# Mutating a helical minibinder against a glutaredoxin domain

The starting design was a 75-residue minibinder, modelled with its first and third helices against a eukaryotic glutaredoxin domain-containing protein. All structures and binding outcomes described here were computed, and none came from an assay.

Target sequence: MALQKAKDIVSTNPVVVFSKSYCPFCVDVKQLLQQLGASFKAIELDKESDGSDIQAALAEWTGQRTVPNVFIGGKHIGGCDSTMALHKEGKLVPLLTEAGAITKSSV

Starting binder sequence: GPSEESEAEKIRRVRRIFKEMKEYAMELKKKGLKPSEKEVKKEFRKIVKRYKGFSEDDVEEILEWGLRMYRRIMQ

In silico complex, binder last:
Amino acid sequence: MALQKAKDIVSTNPVVVFSKSYCPFCVDVKQLLQQLGASFKAIELDKESDGSDIQAALAEWTGQRTVPNVFIGGKHIGGCDSTMALHKEGKLVPLLTEAGAITKSSV
Amino acid sequence: GPSEESEAEKIRRVRRIFKEMKEYAMELKKKGLKPSEKEVKKEFRKIVKRYKGFSEDDVEEILEWGLRMYRRIMQ
Repeated sequence: MALQKAKDIVSTNPVVVFSKSYCPFCVDVKQLLQQLGASFKAIELDKESDGSDIQAALAEWTGQRTVPNVFIGGKHIGGCDSTMALHKEGKLVPLLTEAGAITKSSV
Repeated sequence: GPSEESEAEKIRRVRRIFKEMKEYAMELKKKGLKPSEKEVKKEFRKIVKRYKGFSEDDVEEILEWGLRMYRRIMQ
């Protein structure tokens, strides 16, 4: 049930950040995405009644037990370090654009 | 209990925890000390345990975040 819920969230949103409201690395990821003009769905697991079940399902599914846990275009990206590394390598914006999370404003 | 005030307090507690963890790591680096991550985690746990409002699972996750920060500082 929690695993299918996590998969449904990931499949229906271009960008998903599984998060906790008190997590500084989650804030960093969300701020980067906001700065890049990306649309994203943040799921604050500390505010969900089934948040710990969802987090356990994510760990089983992806091997990552911690938040932030980031998905772009249905693909598991990783945490804060992985997301920042993709950005530094110039790969994050193309992934966001391909997923439809960044819209072009100049044409 | 009041959930929104409690959330803001939890955010502030985590920020203070990270400030203390960072200070500990910077002191080690300044002194040229490099204890094992097991020893660092034990000291970080002492820091986290001075604060309330965290489950055992929360504590372990905060410690993983702290160790990630520690590795970045010490490299």

On binder helix 1, Lys10, Ile11, Val14 and Phe18 covered a patch formed by target Tyr22, Pro24 and Phe25, while Glu7 paired with target Lys47. Helix 3 set Trp65 against target Tyr22, Cys23, Phe25 and Val67. On one side of this tryptophan, binder Asp58 and Glu61 formed salt bridges with target Lys20. On the other, binder Arg68 and Arg72 paired with target Asp81.

This design was the current lead at the outset, and each mutant was built from and compared with the lead of the moment.

## Glu61Asp

Glu61Asp, in helix 3, ranked worse and was dropped. Aspartate kept the glutamate's salt bridge to target Lys20 and hydrogen bond to Gln55, but lost its contact with target Thr66 and its hydrogen bond to the Val67 backbone. Since the charge was unchanged, the shorter reach was the likely cause.

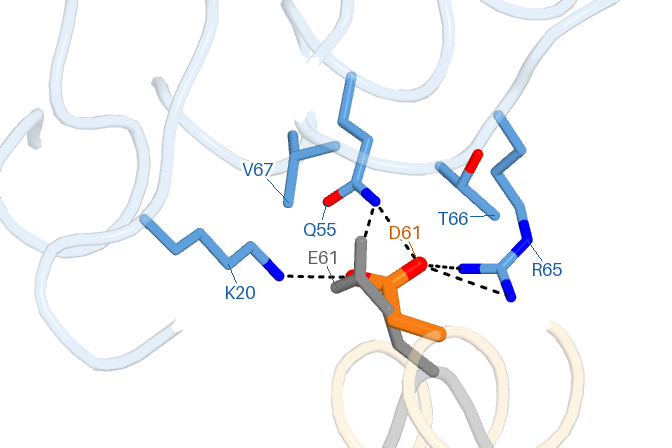
Glu61Asp is shown with the old side chain gray, the new one orange, and target Lys20, Gln55, Arg65, Thr66 and Val67 blue. Each close-up shows one of several predicted models, with close polar atoms joined by dashes; the text follows the consensus of the predictions, so the two can differ.

## Asp58Asn

Asp58Asn, also in helix 3, left the prediction about level and was not kept. The neutral amide preserved the hydrogen bond to target Tyr22 but gave up the salt bridge to Lys20, suggesting that a charge was dispensable here.

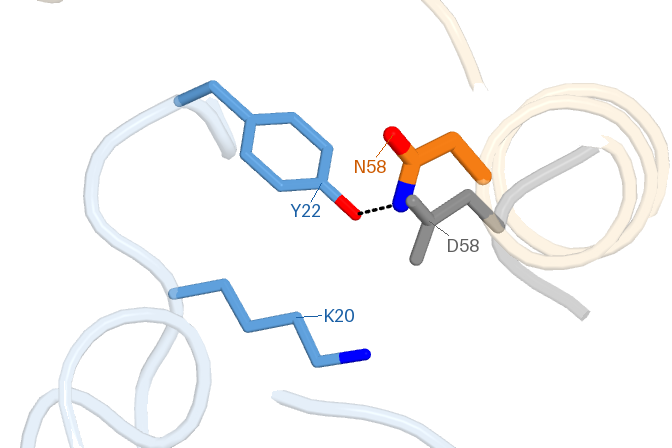
Asp58Asn is shown beside target Lys20 and Tyr22.

## Arg68His

Farther along helix 3, Arg68His ranked about the same, so the lead stood. Histidine replaced the salt bridge to target Asp81 with a hydrogen bond and also leaned against target Phe25. These changes may have offset each other.

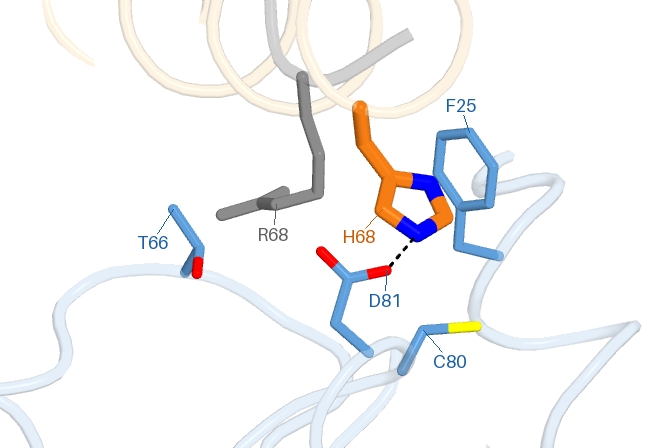
Arg68His appears with target Phe25, Thr66, Cys80 and Asp81.

## Met69Leu

Met69Leu gave a predicted gain and became the current lead. This helix 3 methionine had made no lasting contact with the target, and leucine only grazed target Phe25. So faint a contact does not readily explain the gain.

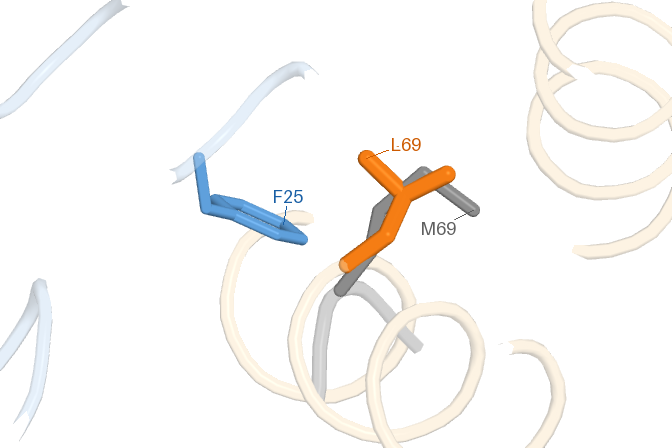
Met69Leu is shown near target Phe25.

## Arg72Met

With Arg72Met, late in helix 3, the modelled interaction got stronger, and the mutation was kept. In the lead, arginine had rested on target Phe25 and paired with Asp81, whereas methionine merely brushed Phe25. The salt bridge may not have repaid the cost of stripping water from a charge beside an aromatic ring.

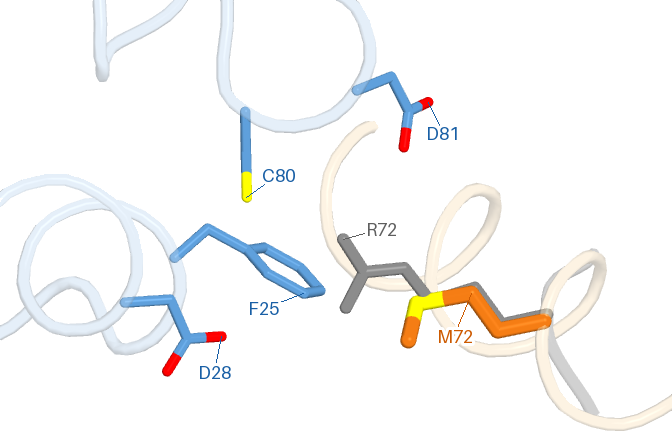
Arg72Met appears with target Phe25, Asp28, Cys80 and Asp81.

## Glu7Ile

Glu7Ile, early in helix 1, came out ahead in the prediction and was carried forward. Glutamate had hydrogen-bonded to target Ser21 and paired with Lys47, but also lay near the target's negatively charged Asp46. Isoleucine simply rested against Lys47. Relief of charge repulsion, together with nonpolar contact, plausibly outweighed the lost polar bonds.

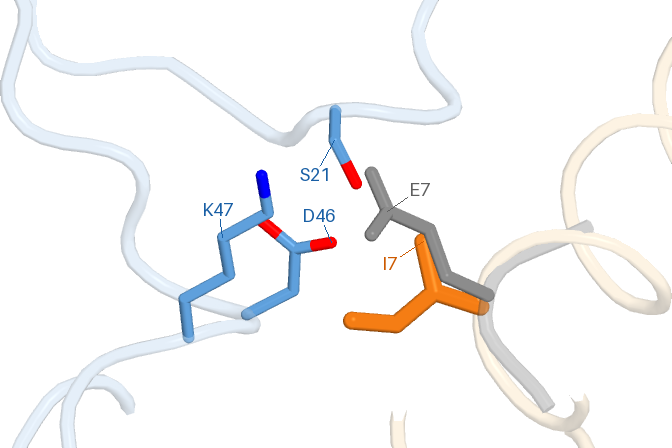
Glu7Ile is shown with target Ser21, Asp46 and Lys47.

## Ala8Arg/Arg68Glu

The double mutant Ala8Arg/Arg68Glu ranked better and became the current lead. Position 8, in helix 1, had no persistent target contact before or after. Glu68 stayed against target Phe25 and Asp81, lost touch with Cys80, and exchanged the Asp81 salt bridge for a hydrogen bond to that residue's backbone. That bond may have helped despite the neighbouring like charges, but neither mutation was tested alone.

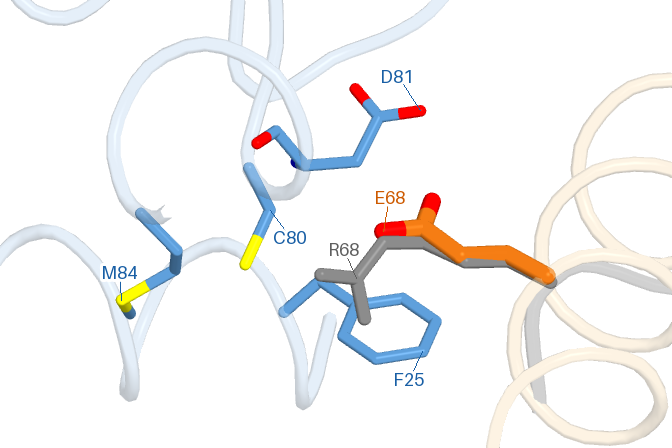
Arg68Glu appears with target Phe25, Cys80, Asp81 and Met84.

## Ile7Gln/Phe18Val

Ile7Gln/Phe18Val, both in helix 1, brought a large predicted loss and was discarded. Glutamine left target Lys47 and hydrogen-bonded to Ser21, while valine reached target Phe25 but no longer Pro24. Elsewhere, binder Asp58 lost its salt bridge to target Lys20, and binder Arg15 gained one to target Asp28. The binder appears to have shifted, and the loss cannot be assigned to either mutation.

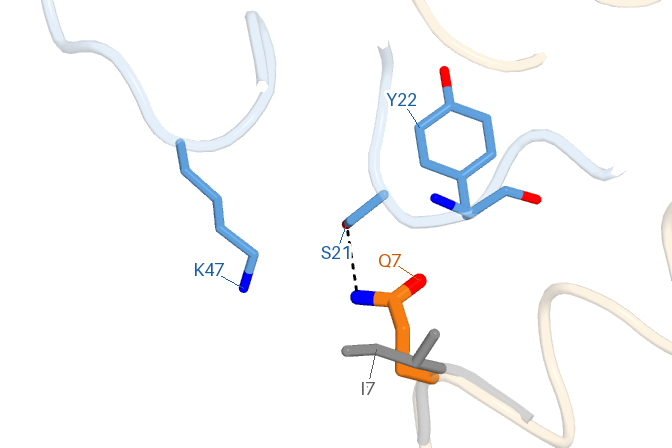
Ile7Gln is shown with target Ser21, Tyr22 and Lys47, the old binder superimposed on the new pose.

## Asp58Ala

Asp58Ala ranked far worse and was set aside. Alanine lay against target Tyr22 instead of pairing with Lys20. Binder Pro2 and Ile7 also came away from target Lys47, and binder Val14 from Tyr22. Because asparagine had earlier surrendered the same salt bridge harmlessly, alanine's small size or lack of polarity is the likelier explanation.

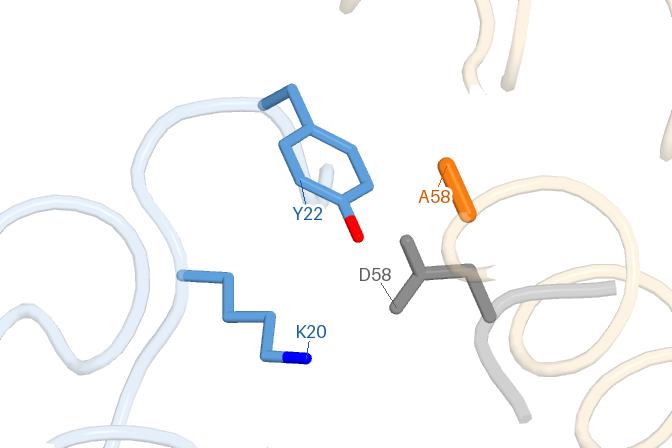
Asp58Ala appears beside target Lys20 and Tyr22.

## Asp58Glu

Asp58Glu made little difference to the prediction and was not adopted. The longer acid lost the salt bridge to target Lys20 and only skimmed Tyr22. Again, a polar side chain seemed to matter more than that particular ion pair.

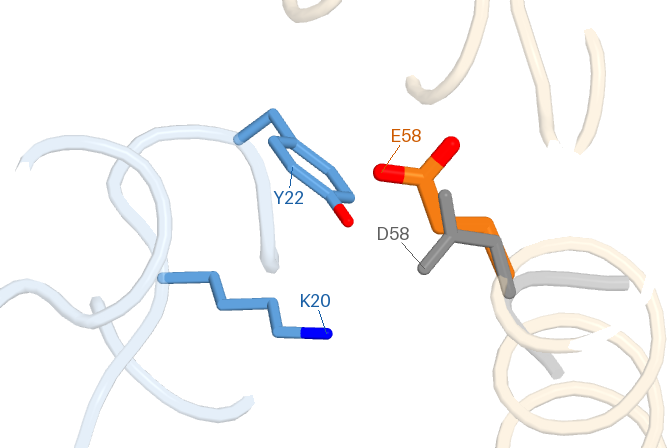
Asp58Glu is shown with target Lys20 and Tyr22.

## Phe18Met

The modelled interaction got weaker with Phe18Met, so phenylalanine stayed. Its ring had spanned target Pro24 and Phe25, whereas methionine, like valine, met only Phe25. A broad, rigid ring probably covers this nonpolar patch more fully.

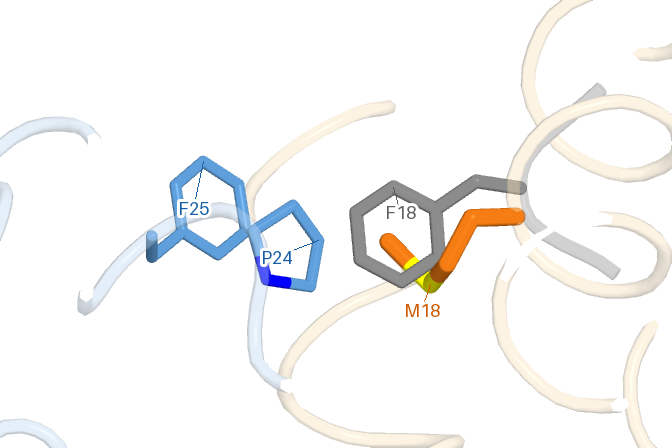
Phe18Met appears with target Pro24 and Phe25.

## Leu69Phe

Leu69Phe came out behind in the prediction and was dropped. Either side chain made only glancing contact with target Phe25, but in the mutant, binder Phe18 lost its hold on that residue. The added bulk may have disturbed the surrounding packing.

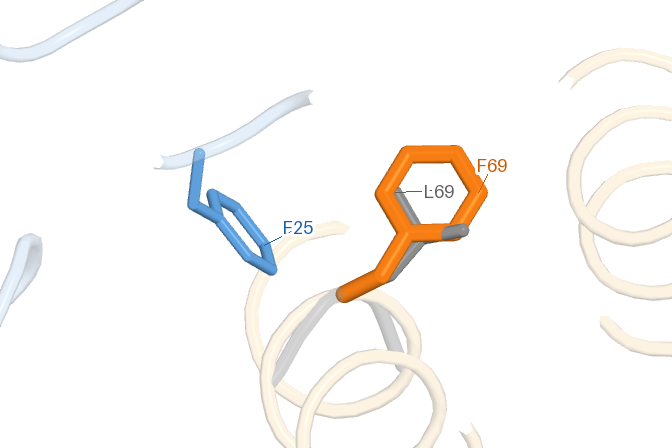
Leu69Phe is shown near target Phe25.

## Trp65Tyr

Trp65Tyr caused a large predicted loss and was rejected. Tryptophan had nestled against target Tyr22, Cys23 and Phe25 while hydrogen-bonding to the Val67 backbone. The mutant could not be placed reliably, so its contacts are unknown. Tyrosine presumably could not match the indole's combination of broad surface and well-placed hydrogen-bond donor.

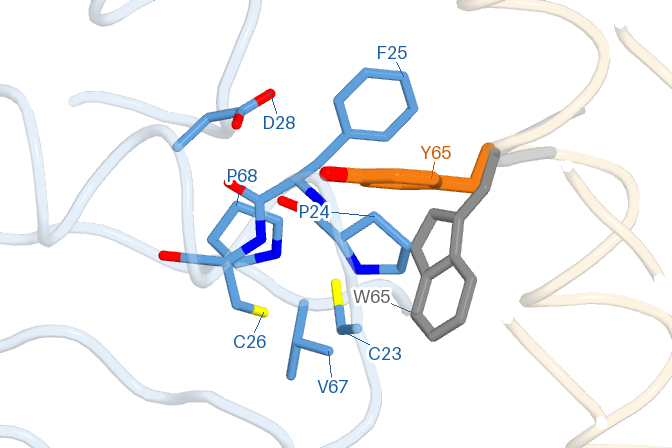
Trp65Tyr is overlaid on the earlier design's pose, with target Cys23, Pro24, Phe25, Cys26, Asp28, Val67 and Pro68.

## Arg12Ile/Arg13Ser/Lys22Arg/Leu63Ala

Arg12Ile/Arg13Ser/Lys22Arg/Leu63Ala ranked better, and all four mutations entered the current lead. The first three lay in helix 1 and the fourth in helix 3. None of these positions consistently touched the target before or after, so the contacts leave the group's gain unexplained.

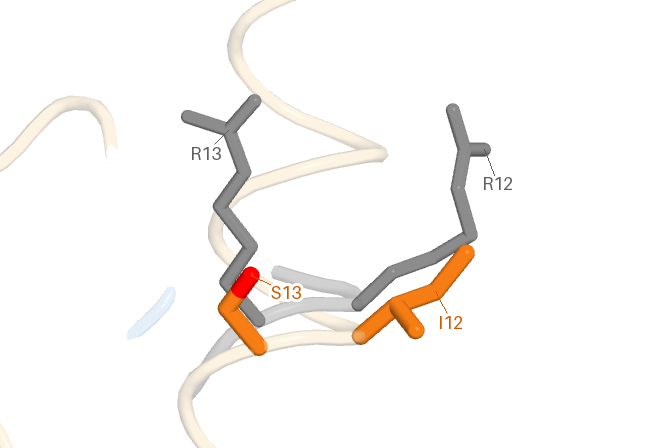
Arg12Ile and Arg13Ser are shown, with no target residue near enough to draw.

## Trp65Val

Trp65Val fell far behind in the prediction and was discarded. In the lead, tryptophan touched the target from Tyr22 through Phe25 and at Val67, whose backbone it also hydrogen-bonded. No trustworthy arrangement emerged for the mutant. Valine, with no side-chain donor, was probably also too small to fill this site.

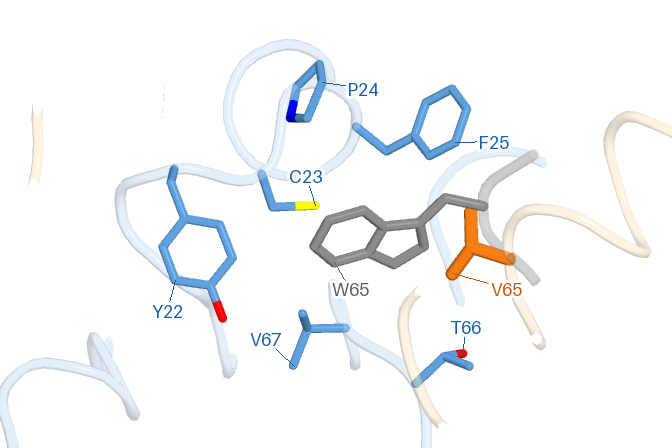
Trp65Val appears with target Tyr22, Cys23, Pro24, Phe25, Thr66 and Val67.

## Glu61Lys

Glu61Lys made the modelled interaction far weaker, and glutamate was retained. The acid had engaged target Lys20, Gln55, Thr66 and the Val67 backbone, whereas the mutant's placement was uncertain. Lysine would be expected to repel Lys20 and cannot accept hydrogen bonds as a carboxylate does.

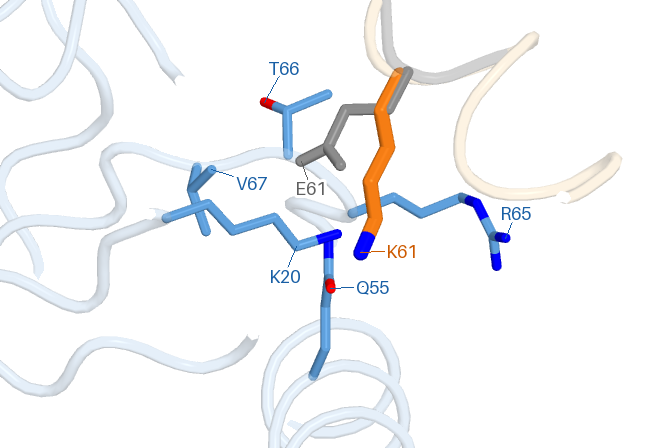
Glu61Lys is overlaid on the earlier design's pose, with target Lys20, Gln55, Arg65, Thr66 and Val67.

## The final design

The best design overall carried Glu7Ile/Ala8Arg/Arg12Ile/Arg13Ser/Lys22Arg/Leu63Ala/Arg68Glu/Met69Leu/Arg72Met. It ranked far better than the start, and its interface was predicted with confidence.

Final binder sequence: GPSEESIREKIISVRRIFKEMREYAMELKKKGLKPSEKEVKKEFRKIVKRYKGFSEDDVEEIAEWGLELYRMIMQ

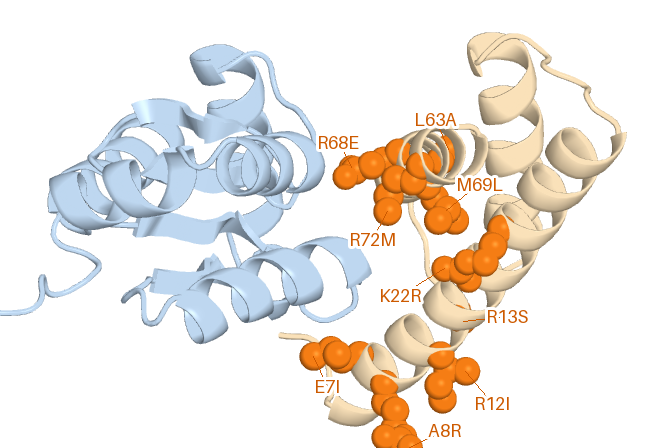
The final complex is shown with the target pale blue, the binder pale orange, and side chains that differ from the start as orange spheres.

## What this target wants from a binder

The predictions favor an interface built around binder Trp65 and Glu61, both hydrogen-bonded to the backbone of target Val67. Position 65 calls for a large ring with a donor, and position 61 for an acid long enough to reach both that backbone and target Lys20. Binder Phe18 should span target Pro24 and Phe25, with binder Lys10, Ile11 and Val14, never varied, covering target Tyr22. Binder position 58 accepted aspartate, asparagine or glutamate.

At the edges, the predictions favor nonpolar binder residues: Ile7 against target Lys47, and Leu69 and Met72 beside target Phe25. The starting salt bridges from binder positions 7, 68 and 72 were expendable. The binder changes to avoid are shrinking Trp65, shortening Glu61 or reversing its charge, removing the ring at 18, placing alanine at 58, and enlarging Leu69 to phenylalanine.